Editing a nanobody against a CRAL-TRIO domain protein

Our target is a CRAL-TRIO domain-containing protein from the Pentapetalae, a group of flowering plants. The site we are looking at is a helical stretch near its N-terminus, together with neighbouring loops.

Here is the target sequence, which may be one domain of the full protein: MCSAISQVEQEELLEKLEVFKIKGRDKHGRKILRIIAKLFPARLVSVDVLKKYLEDKVFPKLGKRKFVVLYVHTGVQRSENFPGISGLRWIYDSIPANVKENLEAVYFIHPGLQARLFLATFGRFLFNAGLYGKLRYVSRVDYLWENVRRNEVEIPEFVFDHDEDLDYRPMMDYGLESDHARVYGGAPTMDSPVTTYSMRCIS

And here is our starting binder, a nanobody of 116 residues: EVQLQASGGGLVQAGGSLRLSCAASRSLSDFLKLGWYRQAPGKQRELVASIILGDVEIYPDSVKGRFAISRDNAENTVYLQMNSLKPEDTAVYYCNTIDYDNQQFWGQGTQVTVSS

A model of the two together, with the target as the first chain:
């Protein structure tokens, strides 16, 4: 995979955008890893660089105790923010066993209908049953406060804006409004990652 | 096509400051990356500053804290403010842009010479 920007620029971009941030603890004292998918520039950052960044800068900071993931899916555009199914499987398979074992839960914020259907259909196949069984869907940010105190985590304003939009367009997360994803309804092919941005380097 | 015209180079004493300008023939909003590179004789061209996705400024350690990239969208101009200049900053400086189709564009260089 080749990117339009250097590996150093890719790593600095991930760091400065704060795509991955370890800060705060849940109500049981577990560290929170916040992942904001809308901030991931899939067109600019290769899967190889993402994997190396996680290994060097993220996983070591999680320690030896249980932790939780706060995965913000709000506003994700598949063509802009998704590294591809094959890339995600490769990264997941390379995660150290102790990190996988220490994961207690993934709070999946604003999944929408398409992500729910995809994971219900293919989640156990694409990831082991451990990860799939740890997913906790959070359709409104207010439901997160049952498990995390408001002051422990920084939630971007566009996430709250999404909740407000749901008050006016309640079917938006069901693909009935202007924001629905283009890959609605179909199971993506398991062999066709959505990572075509780097075609120049492969060809 | 994109025309990039770099200017502002010159001779300056060590410890001094210099500001480079790069005028673009198109709106700066057309570019995912705005950047400055430099090349000293016998060395490879190296990044000295970039703005990526409109807001993310990136600097290598060799210039961090001394150089600042900025832009003026109304004038379609990218700037490089260089402070606390050292003789090893002597090089030809180039501006560079990358559009959202991943095409790169380069300006002609401007010479910066830092005397001791």
């Amino acid at each position: 995979m080749c990117s339009a920007i250097s590996q150093v620029e890719q790593e600095e971009l991930l760091e400065k955008l704060e795509v991955f941030k370890i800060k705060g603890r849940d109500k049981h004292g577990r560290k929170i890893l916040r992942i904001i998918a809308k901030l991931f520039p899939a067109r600019l950052v290769s899967v190889d660089v993402l994997k190396k960044y996680l290994e060097d800068k993220v996983f070591p900071k999680l320690g030896k105790r249980k932790f939780v993931v706060l995965y913000v899916h709000t506003g994700v555009q598949r063509s802009e923010n998704f590294p591809g199914i094959s890339g995600l499987r490769w990264i997941y398979d390379s995660i150290p066993a102790n990190v996988k074992e220490n994961l207690e839960a993934v709070y999946f914020i604003h999944p929408g209908l398409q992500a729910r259907l995809f994971l219900a259909t293919f989640g156990r196949f694409l990831f082991n049953a451990g990860l799939y069984g740890k997913l906790r869907y959070v359709s409104r940010v207010d439901y997160l406060w049952e498990n995390v105190r408001r002051n422990e985590v920084e939630i971007p304003e566009f996430v709250f804006d999404h909740d407000e939009d749901l008050d006016y367009r309640p079917m938006m997360d069901y693909g009935l409004e202007s924001d629905h994803a283009r890959v609605y309804g179909g199971a993506p092919t398991m062999d066709s990652p959505v990572t075509t941005y780097s075609m120049r380097c492969i060809s | 096509e994109v025309q990039l015209q770099a200017s502002g180079g010159g001779l300056v004493q060590a410890g001094g400051s210099l500001r480079l300008s790069c005028a673009a023939s198109r709106s700066l909003s057309d570019f995912l990356k705005l950047g400055w590179y430099r090349q000293a004789p016998g060395k490879q061209r190296e990044l000295v500053a970039s703005i990526i996705l409109g807001d993310v400024e990136i600097y290598p350690d060799s210039v961090k804290g001394r150089f600042a990239i900025s832009r003026d969208n109304a004038e379609n101009t990218v700037y490089l403010q260089m402070n606390s200049l050292k003789p090893e900053d002597t090089a030809v400086y180039y501006c560079n842009t990358i559009d959202y189709d991943n095409q790169q564009f380069w300006g002609q260089g401007t010479q910066v010479t830092v005397s001791s």

Numbering runs sequentially along each chain, not by an antibody scheme. Every structure and every effect on binding described here comes from computation, not from experiment.

At the start, much of the binder gathers around target E9. Binder K33 forms a salt bridge with it, S50 hydrogen-bonds to it, and the framework's L47 lies against it. In CDR2, I52, L53, V56 and I58 between them cover target I5, E9, E12, L13, K16, L17 and L44, while binder E57 makes a backbone hydrogen bond to K16. L32 in CDR1 also meets target L44, and I98 and N102 in CDR3 rest on target A4. Each variant is made from the best design so far, which we call the template.

1. We begin with I52L and I58V, both in CDR2. Provided these edits are present, the binder's hold on the target is predicted to tighten. Leucine at 52 touches target I5, E9 and L13, just as isoleucine does, and the smaller valine at 58 still lies against target E9 and E12. Since the partners are unchanged, the contacts don't explain the gain. Moving one branch point and trimming one carbon may ease the fit against the helix, but we cannot say which edit matters. Both go into the template.

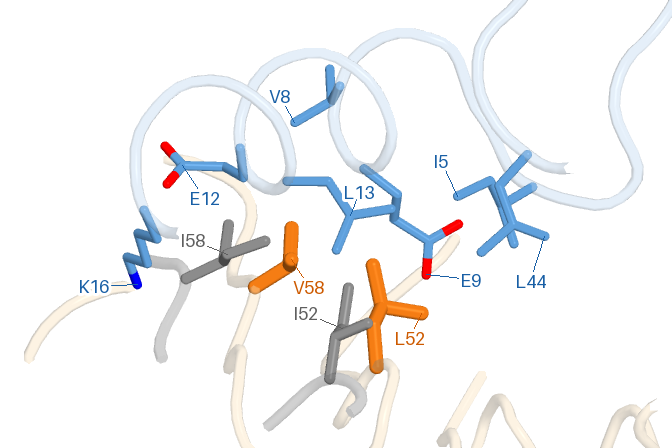
I52L and I58V are shown near target I5, E9, E12 and L13, with old side chains in gray, new ones in orange and target residues in blue. These views use one predicted model apiece and draw its polar contacts as dashes; a bond that most other predictions lack is treated as absent in the text.

2. Next is Y100H, in CDR3. Per the model, this edit probably leaves affinity for the target about where it is. The tyrosine only grazes target P193 and T195. With histidine the pose shifts, and position 100 makes a backbone hydrogen bond to target R43. Binder L53 also reaches target P41, and binder N102 hydrogen-bonds to the backbone of R43. So added contacts need not add up to a better design, and the template stays as it is.

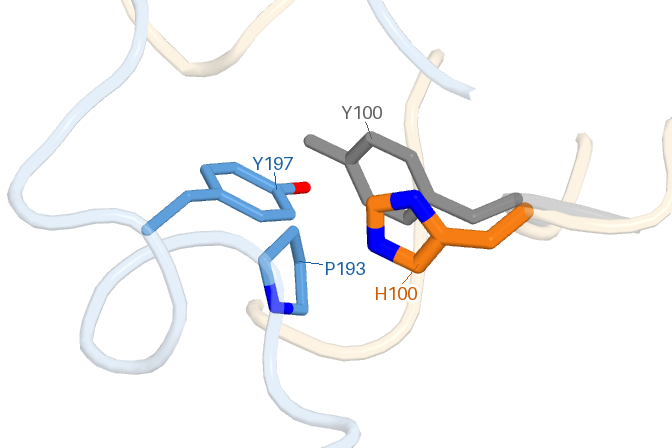
Y100H is shown near target P193 and Y197, with the old binder laid onto the new pose.

3. Now take L52P with E57R, in CDR2. If you make these edits, predicted binding goes down sharply. In the template, L52 sits against target I5, E9 and L13, and E57 has its backbone hydrogen bond to target K16. The variant cannot be placed reliably, so we have to infer the reasons. Proline constrains the backbone and lacks leucine's reach, while arginine brings positive charge near a target lysine. Either could be responsible, and we keep neither.

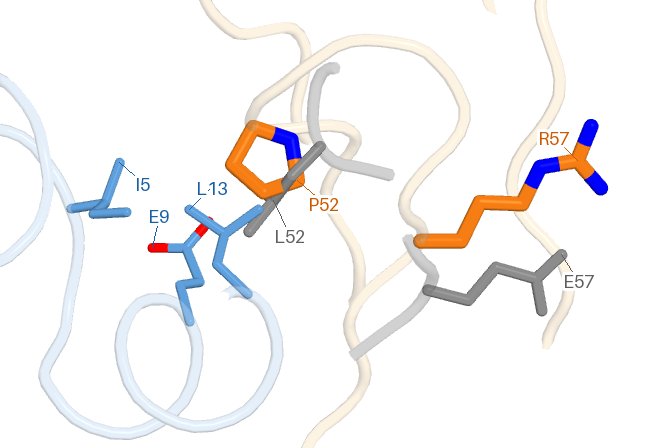
L52P and E57R are shown with target I5, E9 and L13.

4. This variant pairs V58H in CDR2 with Y100S in CDR3. With both present, the binder's grip is expected to stay much the same. Where valine rests on target E9 and E12, histidine touches V8 and E9 and hydrogen-bonds to E12. Position 100 swaps a glancing contact with target P193 and T195 for one with R43. The pose shifts too: binder S29 gains a hydrogen bond to target D191, and binder L34 and I51 meet target M190, but binder L52 loses target I5 and binder L53 loses target L13. The gains and losses may roughly cancel. The template is unchanged.

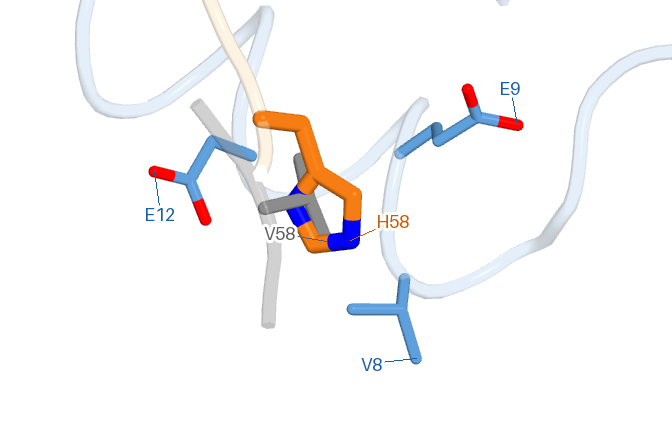
V58H is shown with target V8, E9 and E12.

5. Here we have two aromatic edits, L52Y and N102F. Per the model, the pair probably lowers affinity a great deal, and no dependable pose emerges. The template's N102 only brushes target A4 and T196, whereas its L52 fits against target I5, E9 and L13. A tyrosine ring may be too bulky for that space, though we cannot separate its effect from the phenylalanine's. Both edits are dropped.

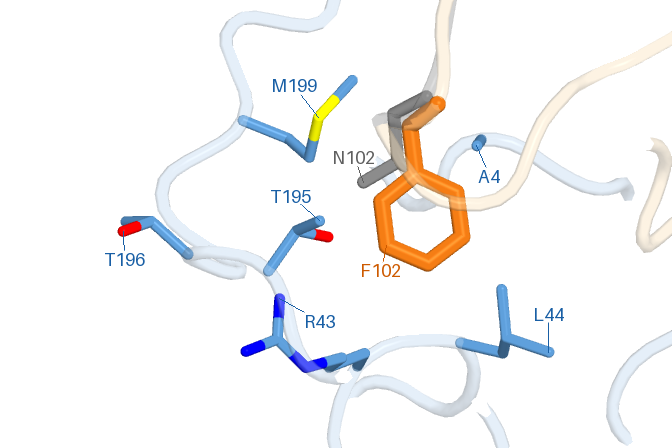
N102F is shown near target A4, R43, L44 and T196, with the variant laid onto the earlier design's pose.

6. We turn to L52H and V56D, both in CDR2. Make these two edits, and computed binding falls steeply. In the template, V56 lies along target E12, L13 and K16, sharing L13 with binder L52. The variant's placement is uncertain, but polar groups are probably poor cover for that target leucine, and aspartate may also be repelled by target E12. We stay with the template.

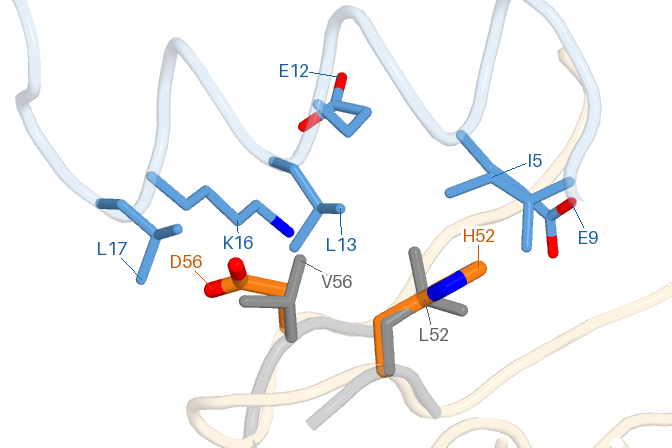
L52H and V56D are shown near target E9, E12, L13 and K16, with the variant laid onto the earlier design's pose.

7. The next pair is S50G in CDR2 and D101I in CDR3. Provided both are present, the modelled hold loosens greatly, leaving no trustworthy pose. Glycine removes the hydroxyl with which S50 can hydrogen-bond to target E9, and that is a tempting explanation. D101 has no steady contact with the target, but it could still help shape its own loop, so the cause stays open. Neither edit is carried forward.

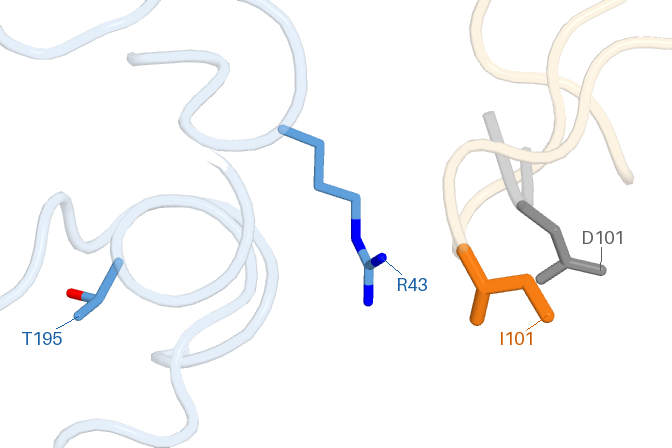
D101I is shown with target R43 and T195.

8. Now consider L32G in CDR1 with L52V in CDR2. According to the model, these edits probably cost much of the affinity. Glycine takes away the side chain that meets target L44, and valine shortens the one that reaches target I5, E9 and L13. We have no reliable pose to inspect, but losing nonpolar contact in two places is a plausible cause. The template keeps both leucines.

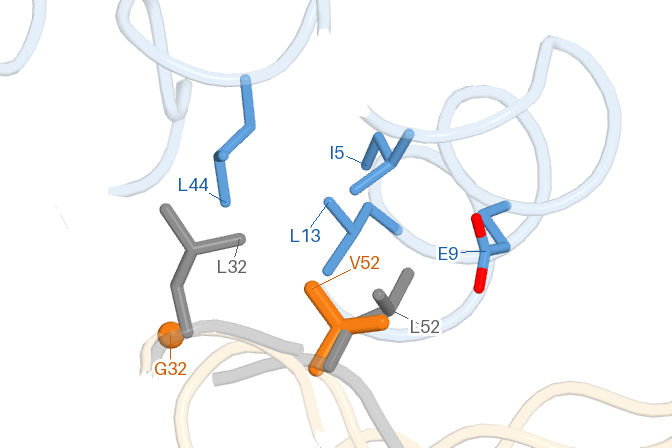
L52V and L32G are shown with target I5, E9, L13 and L44.

9. This variant has a single CDR2 edit, L53G. If you make it, expected binding drops a long way, and the binder's position becomes uncertain. In the template, L53 spans two parts of the target, touching L13 on the helix and L44 in a loop. Glycine removes that hydrophobic bridge and may make CDR2 floppier as well. This time we can assign the loss to one position, and L53 stays.

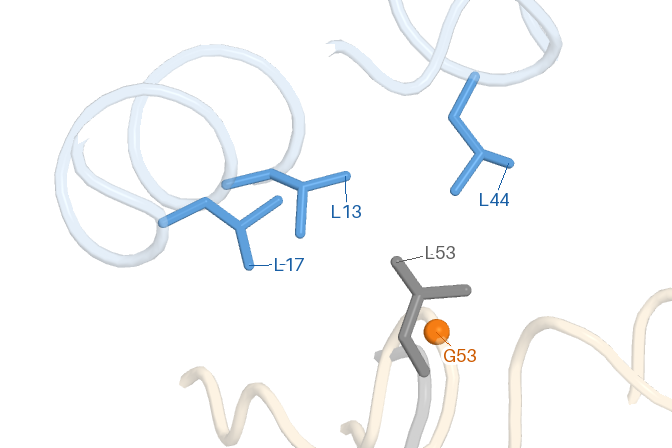
L53G is shown with target L13, L17 and L44.

10. Over in CDR3, we have N102L on its own. With this edit in place, the binder's hold is predicted to tighten. Asparagine only skims target A4 and T196, while leucine settles against target R43. Binder Y100 also gains a backbone hydrogen bond to that arginine. An arginine has a hydrocarbon stem beneath its charged tip, and leucine may suit that stem while helping to seat the loop. N102L joins the template.

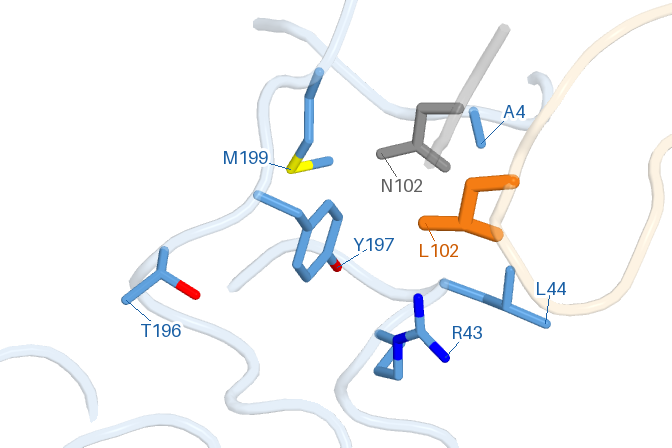
N102L is shown near target A4, R43, L44 and T196.

11. Next come L32Y in CDR1 and Y100R in CDR3. Per the model, together they probably boost affinity for the target. Tyrosine at 32 keeps leucine's contact with target L44, adds one with R43, and hydrogen-bonds to E80. A ring with a polar tip seems well matched to this mixed surface. Arginine at 100 retains the backbone hydrogen bond to target R43, and binder L53 gains target P41. The visible changes centre on position 32, but no variant isolates it, so the pair shares the credit. Both enter the template.

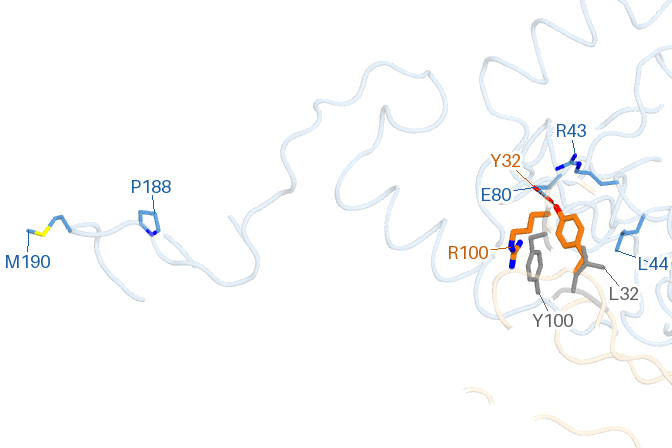
L32Y and Y100R are shown with target R43, L44, E80, P188 and M190.

12. Back in CDR2, the edits are V56L and V58H. If you make both, predicted binding goes down by a wide margin. Valine at 56 touches target L13, K16 and L17, but leucine keeps only L17. Histidine at 58 preserves the contacts with target E9 and E12 and adds a hydrogen bond to E12. Recall that V58H is tolerated in variant 4. That points toward position 56, although the template and the accompanying edit differ there. We keep both valines.

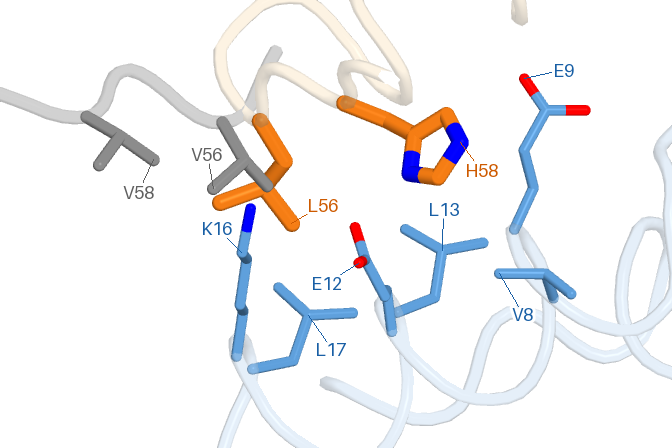
V56L and V58H are shown near target E9, E12, L13, K16 and L17.

13. Now L52I restores the starting residue in CDR2, alongside L102F in CDR3. Provided both are present, the hold is expected to loosen considerably. Isoleucine meets the same target residues as leucine: I5, E9 and L13. L102 makes only light contact with target R43 and L44 in this template, whereas phenylalanine presses against A4, R43, L44 and Y197. Binder Y32 even gains a hydrogen bond to target R43. These contacts do not account for the loss, and the template stands.

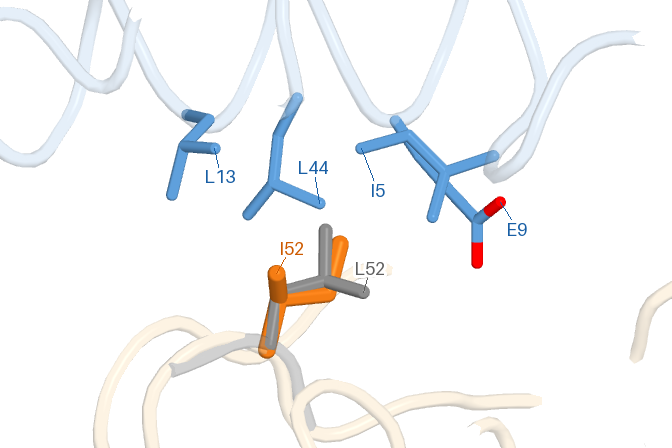
L52I is shown with target I5, E9, L13 and L44, with the old binder laid onto the new pose.

14. Take L52F with V58D, both in CDR2. In the model, this pair probably lowers affinity severely, and the complex has no well-defined arrangement. Phenylalanine may crowd the space that leucine fills beside target I5, E9 and L13. Aspartate puts a negative charge where valine lies against two target glutamates, E9 and E12. Either change could hurt, and both are left behind.

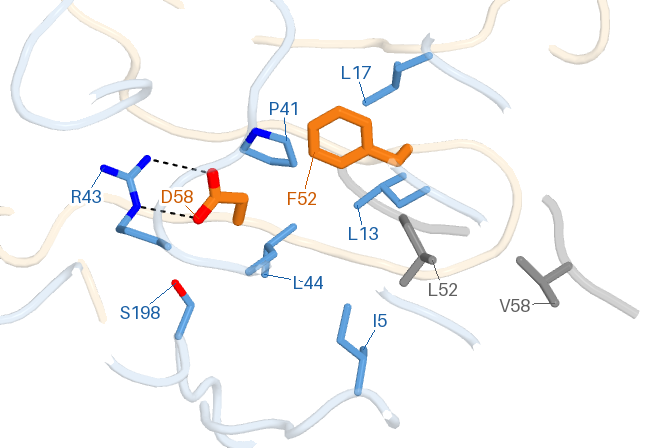
L52F and V58D are shown near target I5, L13, L17 and L44.

15. Here is L52D by itself. Make this edit, and computed binding falls heavily, with no credible pose remaining. Aspartate is branched much like leucine, but it would place a carboxylate beside the target's nonpolar I5 and L13 and its acidic E9. Lost hydrophobic contact and charge repulsion are both likely contributors. The template retains L52.

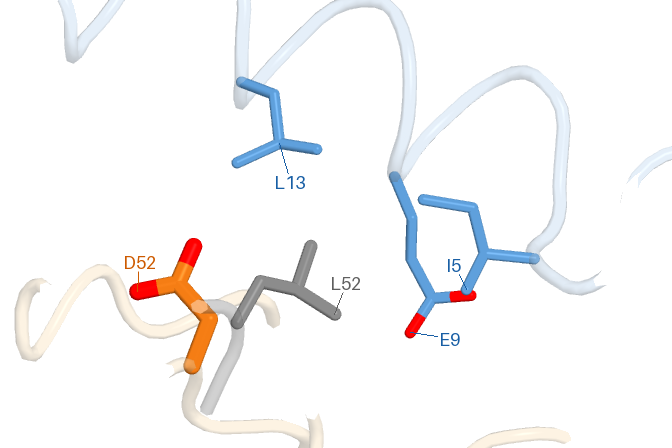
L52D is shown with target I5, E9 and L13, with the variant laid onto the earlier design's pose.

16. This variant combines V58R in CDR2 with R100E in CDR3. With both present, the predicted hold weakens greatly, and the binder cannot be positioned with confidence. You might expect arginine to suit target E9 and E12, but it may be too long for the place valine occupies. At 100, the template's hydrogen bond to target R43 uses the backbone, so it does not readily explain a side-chain effect. The two edits cannot be disentangled, and neither is kept.

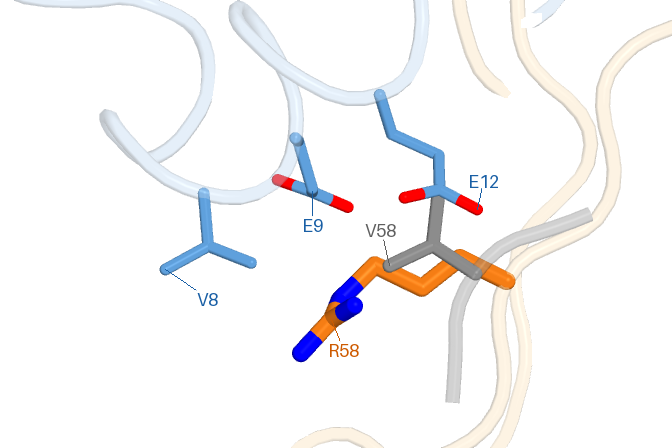
V58R is shown with target V8, E9 and E12.

The best design overall is variant 11, which carries L32Y, I52L, I58V, Y100R and N102L. It is predicted to bind far better than the starting nanobody, and its interface is modelled with confidence.

Here is its sequence: EVQLQASGGGLVQAGGSLRLSCAASRSLSDFYKLGWYRQAPGKQRELVASILLGDVEVYPDSVKGRFAISRDNAENTVYLQMNSLKPEDTAVYYCNTIDRDLQQFWGQGTQVTVSS

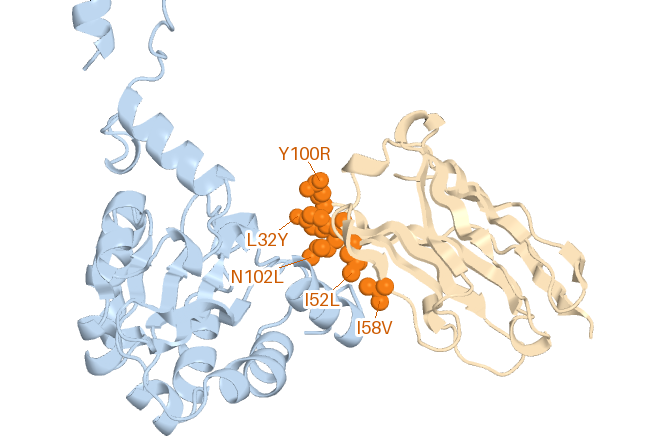
The whole final complex is shown with the target in pale blue, the binder in pale orange and the side chains that differ from the start as orange spheres.

So what does this target want from a binder? Along its helix, the predictions favor closely fitting aliphatic side chains in CDR2: leucines at 52 and 53, and valines at 56 and 58. Single edits give the clearest evidence at 52 and 53. Around that patch, the favored design keeps binder K33, L47 and S50 on target E9, the backbone bond from binder E57 to target K16, and binder I98 on target A4.

Near target R43 and L44, the predictions favor leucine over asparagine at binder 102. They also favor, as a pair, a tyrosine at 32 that reaches target E80 and an arginine at 100 that bonds through its backbone.

They argue against glycine at 53 and aspartate at 52. More tentatively, because the evidence comes from paired edits, they disfavor rings at 52, charges at 56 or 58, larger side chains at 56 or 102, and glycine at 32 or 50. Throughout, predicted binding seems to depend more on how well a side chain fits than on how many residues it touches.